Designing a minibinder against UPF0179 protein Metev_0561

The target is UPF0179 protein Metev_0561 from Methanohalobium.

Target sequence: MVNNESTKVTLVGCRLAKEGQEFIYWGESPDCSGCKIKGTCNNLEAGRKYRVEKIRNGTVHGCYLHDQGVMVVEVSRTPVVATIESKKAVPGAKINFEPIKCSEINCEFYGYCYPKGLKSGDKCTIVNVMDDVDECLRGKSLKKVELSL

Starting binder: DKELEKYFLFLERLKKEYGFTDENIKEMKKIVIYYYKKGKVKDYQDILIVLARSKKIYRAMEKNGMPIN

Computed backbone of the complex, before any changes:
Amino acid sequence: MVNNESTKVTLVGCRLAKEGQEFIYWGESPDCSGCKIKGTCNNLEAGRKYRVEKIRNGTVHGCYLHDQGVMVVEVSRTPVVATIESKKAVPGAKINFEPIKCSEINCEFYGYCYPKGLKSGDKCTIVNVMDDVDECLRGKSLKKVELSL
Amino acid sequence: DKELEKYFLFLERLKKEYGFTDENIKEMKKIVIYYYKKGKVKDYQDILIVLARSKKIYRAMEKNGMPIN
């Protein structure tokens, strides 16, 4: 059995330190220069979505970047909700993710067509098929899905 | 410069979604222009990456409820 709960110990800003909180890790900030614990804070993959699984303790550590400090948590990679072409939306299927090209910036589905946490070319598994996008402004046949890397 | 105008529209969407001030958006535009000219902004996800490099904007994003770390 592979021990891949995929949890990692890291530190998050205190505003994010609650079980079930999802966030995007954006990479090491220049403001972490000189911080003695930055290696534990910056041990995740940049541009990816994580979920707080557990708060290890409530101790607040000072931080040059997070104005309310940071707390030690356990996090795991979590699926990303995205829109894809309906014909590709098969549960369990593997796809190469490509954002839906669209200039409709005010569309209510924009954040699913250009999801945070995925990159063009990512090899994803469809772990859940959700609702149709019935009101695509460009007339595309799309479904919301949960994608796992 | 059509690509840059798309990115400015994206910043206006962020403003509406998270309640950023006009001063925040002005600063964000400056940052996006700078990195765009350096070839560091090629899609909308790059915008968030380059904005997060500014402590001032990072803290504004955090305070306004963007789930970032």

All structures here are computed, and every verdict on binding comes from a prediction rather than a measurement.

Design 1. With F10L, Q45D and N69Q, the binder is predicted to bind more strongly than the starting design. In helix 1, L10 reaches target I105 as well as Y110, which F10 already touches. In helix 3, D45 gives up glutamine's hydrogen bonds to the backbone of target P115 and L118. The longer, C-terminal Q69 keeps asparagine's hydrogen bonds to target L11, G13, I24, W26 and H66, but rests against Y25 instead of L16. All three mutations are carried forward in the incumbent, the best design so far.

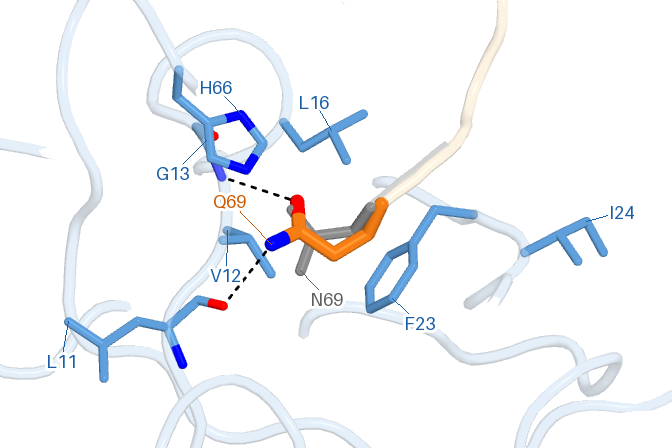
N69Q near target L11, G13, F23, I24 and H66, with the old side chain gray, the new one orange and target residues blue. The close-ups each come from a single predicted structure, whose polar contacts are dashed; the description keeps to bonds found in a majority of the models.

Design 2. R59P and P67F: the predicted result is far worse, and no reliable complex emerges. In the incumbent, R59 of helix 4 hydrogen-bonds to the backbone of target Y64 and L65, while P67 in the tail lies against target F23. Proline cannot supply arginine's bonds and may distort the helix, though F67 could also contribute.

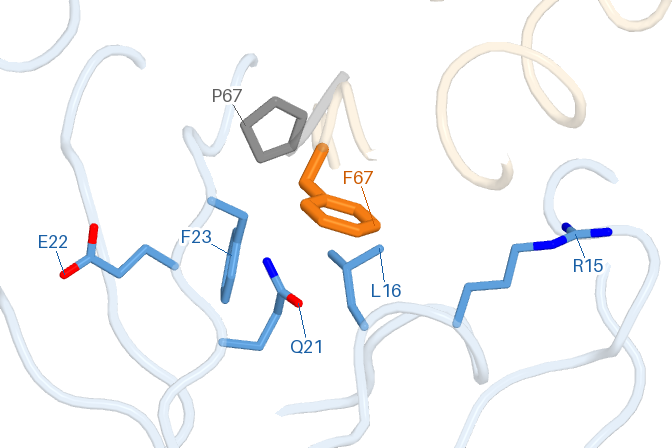
P67F near target L16, Q21 and F23.

Design 3. Relative to the incumbent, K6P and P67A weaken the predicted association. A67 preserves the contact with target F23 and the backbone bond to I24. In helix 1, however, P6 loses lysine's contact with target I105, and binder L10 leaves target Y110. Proline may unsettle that helix, or alanine may loosen the tail.

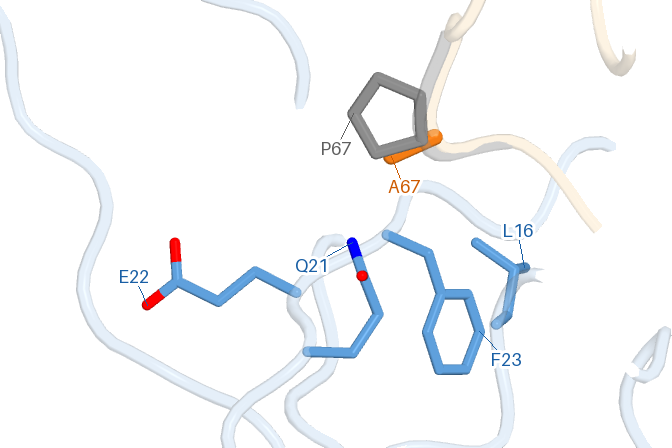
P67A near target L16 and F23.

Design 4. The binder receives R59T, P67F and I68V, and its predicted affinity falls sharply. T59 only grazes target L65 and D67, apparently too short to make arginine's backbone hydrogen bonds. F67 lies against target L16 and Q21 instead of F23, while V68 keeps isoleucine's contact with W26. Binder E62 also stops packing against target H66, so both helix 4 and the tail are disturbed.

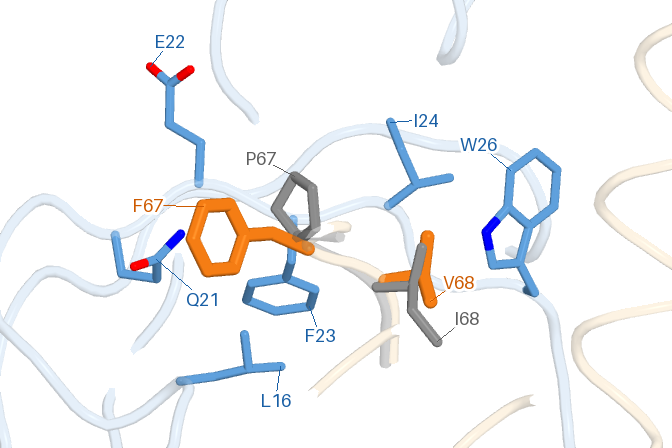
P67F and I68V near target L16, Q21, F23 and W26.

Design 5. The outcome of R53V and R59Y is a large predicted loss, without a dependable binding mode. R53 in helix 3 ordinarily lies against target P30, which valine may not reach. Tyrosine at 59 is probably a poor substitute for a flexible, positive side chain that bonds to target backbone beside acidic D67.

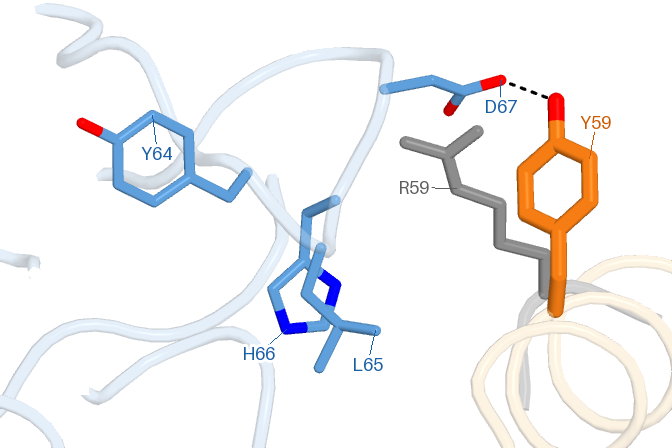
R59Y near target Y64, L65, H66 and D67.

Design 6. The L10S and P67V variant is expected to bind far less strongly than the incumbent, and its placement is uncertain. Small, polar serine removes the hydrophobic surface that L10 offers target I105 and Y110. Valine replaces the rigid proline beside target F23. Either could be responsible.

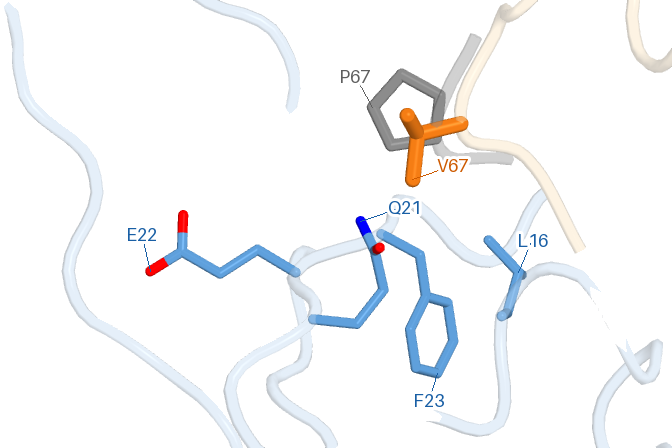
P67V near target L16, Q21 and F23.

Design 7. R13W, Y58I and Q69I: the prediction is far worse, with no trustworthy pose. In the incumbent, R13 hydrogen-bonds to the backbone of target I105 and C107, Y58 rests on target L65 and H66, and Q69 bonds to target L11, G13 and H66. Hydrophobic replacements probably sacrifice side-chain hydrogen bonds at both ends of the binder.

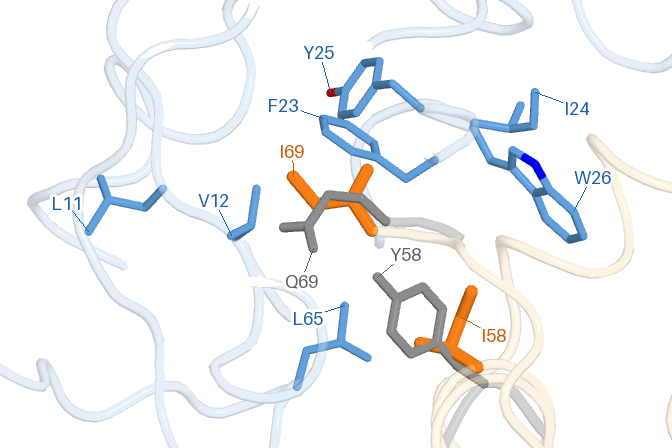
Q69I and Y58I near target L11, V12, F23, W26 and L65.

Design 8. Compared with the incumbent, L9F, R53K and K63H weaken the modelled association. F9 still touches target I105 and K53 still touches P30, although binder K6 loses its contact with I105. In helix 4, H63 trades lysine's salt bridge to target D67 for hydrogen bonds to D67 and R15. A mostly neutral histidine may suit this acidic partner less well.

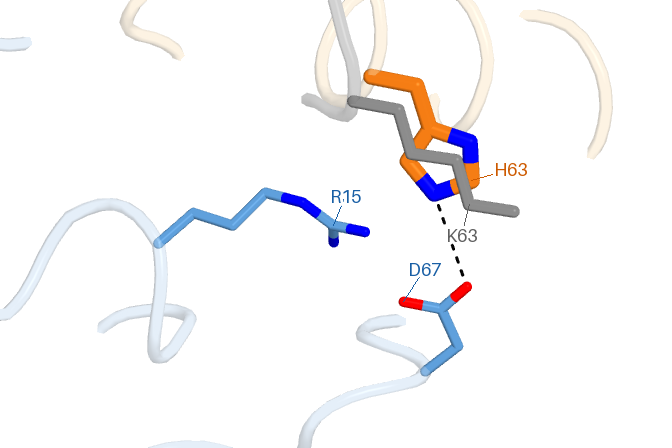
K63H beside target R15 and D67.

Design 9. L10F and Q69N restore two starting residues, and predicted affinity falls. F10 touches target Y110 but no longer I105, and binder K6 also leaves I105. N69 keeps the hydrogen bonds but packs against target L16 instead of Y25. Because D45 is unchanged, the comparison supports L10 and Q69 as a pair without separating them.

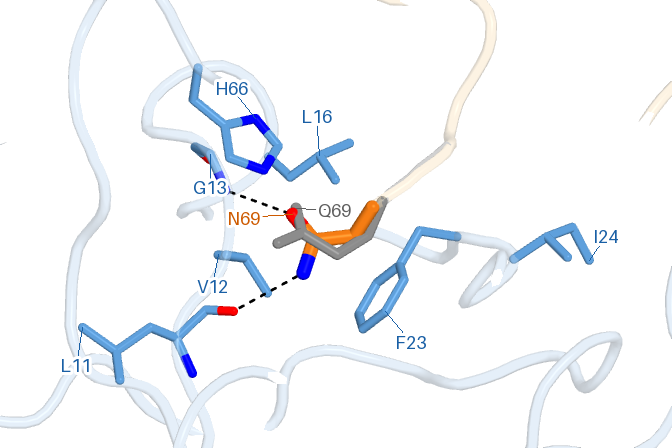
Q69N near target L11, G13, L16, F23 and H66.

Design 10. For L9K and L10V, the computed outcome is a loss of binding. K9 gives up leucine's steady contact with target I105, while the shorter V10 only brushes I105 and no longer packs on Y110. This patch appears to prefer nonpolar side chains with leucine's reach.

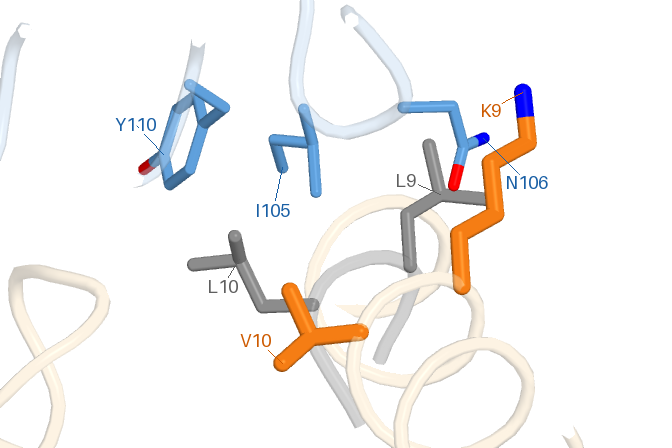
L10V and L9K near target I105, N106 and Y110.

Design 11. Carrying K6R, R53K and K55Y, the binder is predicted to bind far less strongly than the incumbent, and no convincing complex forms. The first two mutations conserve charge. The third removes a helix 4 lysine that lies against target D31 and hydrogen-bonds to the backbone of Y64. That makes K55Y the likeliest cause, although it is not isolated.

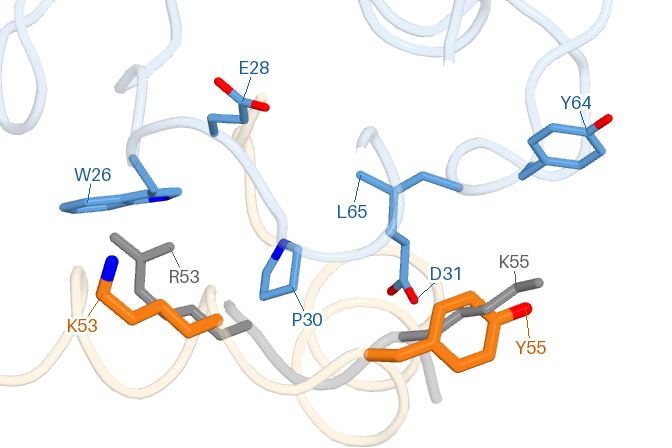
K55Y and R53K near target P30, D31 and Y64.

Design 12. L48I, I49M and K55D: the predicted verdict is far worse, with the pose unresolved. The helix 3 mutations reshape residues that pack against target W26 and, for L48, K116. Aspartate at 55 would bring a negative charge toward target D31 and cannot donate lysine's hydrogen bond.

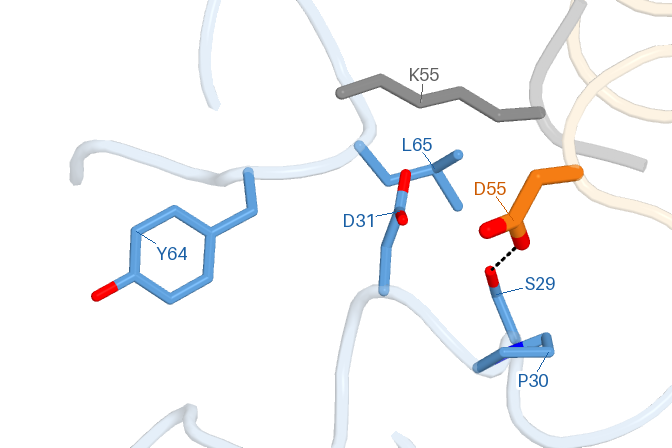
K55D near target P30, D31 and Y64.

Design 13. Relative to the incumbent, L48M and K55E greatly weaken the predicted association, again leaving no reliable pose. Methionine may fit target W26 differently from leucine, and glutamate shares aspartate's drawbacks beside target D31. Together with the tyrosine result, this suggests that position 55 needs a positive hydrogen-bond donor.

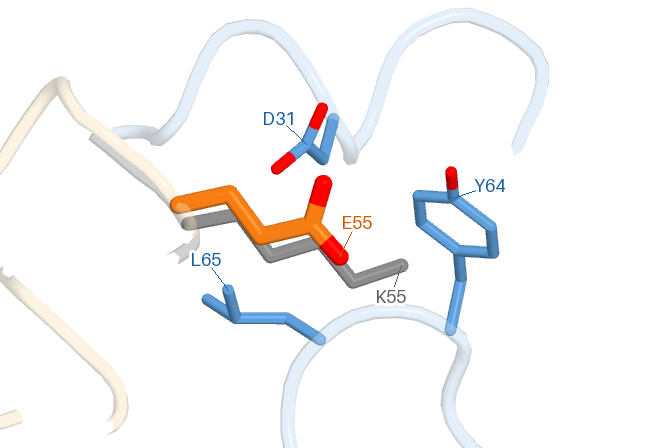
K55E near target D31, Y64 and L65.

Design 14. The binder is modified by K6I, I47A and K63R, and its predicted affinity rises. R63 retains lysine's salt bridge to target D67 and adds packing against R15, despite their like charges. I6 loses lysine's contact with target I105, position 47 in helix 3 has no steady target contact before or after, and binder Q69 loses its bond to target H66. The added packing may help, but the contacts do not fully explain the gain. This design becomes the incumbent.

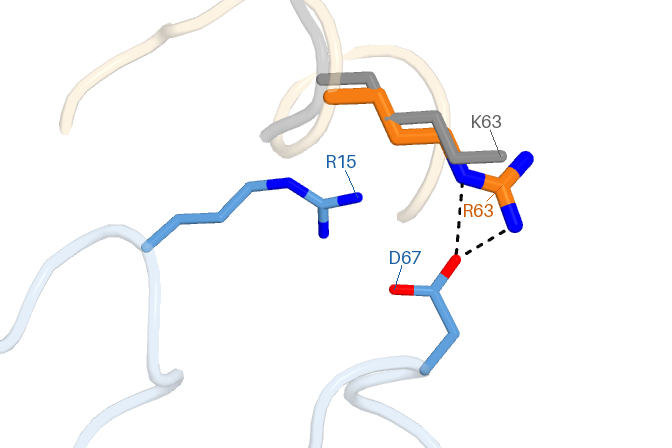
K63R beside target R15 and D67.

Design 15. The outcome of I6V, Y44R and E62D is a large loss in predicted binding. Positions 6 and 44 have no steady target contact in either design. In helix 4, E62 forms a salt bridge with target R15 and a hydrogen bond with H66, and the shorter aspartate keeps neither. The pose shifts, breaking the bonds from binder R13, R59 and R63 to target C107, L65 and D67, respectively. Glutamate's reach plausibly helps hold the binder in place.

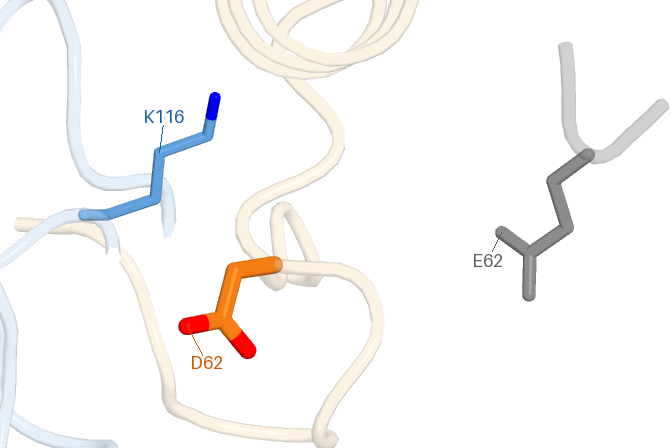
E62D with target K116, showing the old binder laid onto the new pose.

Design 16. The Y58W, R59K and P67E variant is predicted to bind less strongly than the incumbent. W58 keeps target L65 but loses H66. K59 forms a salt bridge with target D67 and keeps the backbone bond to L65, but not to Y64, which binder K55 also releases. E67 exchanges packing on target F23 for a hydrogen bond to Q21, and binder E62 loses its bridge to target R15. New helix 1 contacts with target K101 and Y114 apparently do not compensate.

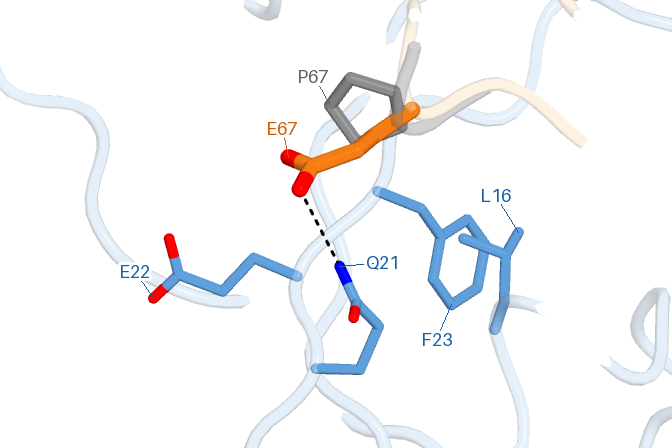
P67E near target Q21, E22 and F23.

Design 17. Y44F and I49V: the predicted result is better. Both mutations trim helix 3 side chains, removing a hydroxyl at 44 and a carbon at 49. Position 44 still has no steady target contact, and V49 packs against target W26 as isoleucine does, so the contacts leave the gain unexplained. Both mutations are kept.

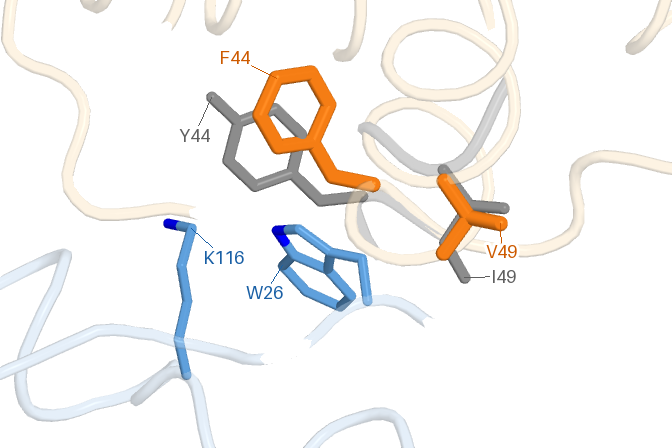
Y44F and I49V near target W26 and K116.

Design 17 is the best overall, with a confidently modelled interface and far better predicted binding than the start. It carries K6I, F10L, Y44F, Q45D, I47A, I49V, K63R and N69Q.

Final binder: DKELEIYFLLLERLKKEYGFTDENIKEMKKIVIYYYKKGKVKDFDDALVVLARSKKIYRAMERNGMPIQ

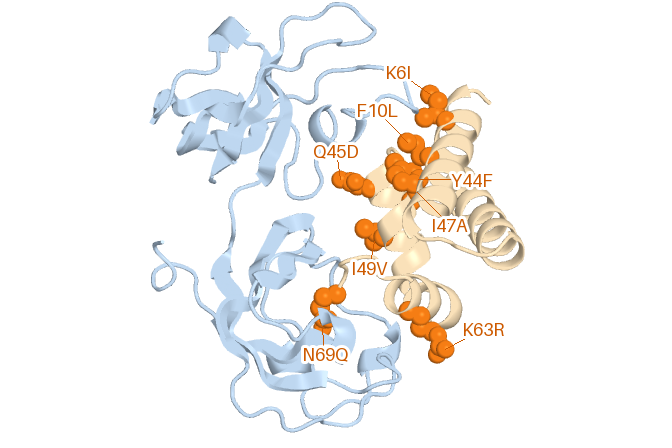
The final complex, with the target pale blue, the binder pale orange and side chains that differ from the start as orange spheres.

Since every design combines mutations, preferences at single positions are inferences. The predictions favor binder leucines at 9 and 10 against target I105 and Y110, with R13 bonding to the nearby target backbone. Around target W26 they favor aliphatic residues, namely L48, V49 and I68, with R53 reaching target P30. The tail does best with P67 against target F23 and Q69 supplying hydrogen bonds at target L11 and G13.

In helix 4, the predictions favor long, charged side chains: K55 and R59 for the backbone at target Y64 and L65, E62 for target R15 and H66, and R63 for target D67. Binder Y58 packs alongside, on target L65 and H66. They disfavor prolines within helices, acidic or aromatic residues at 55, shorter side chains at 10, 59 or 62, and hydrophobic replacements for the hydrogen-bond donors at 13 and 69.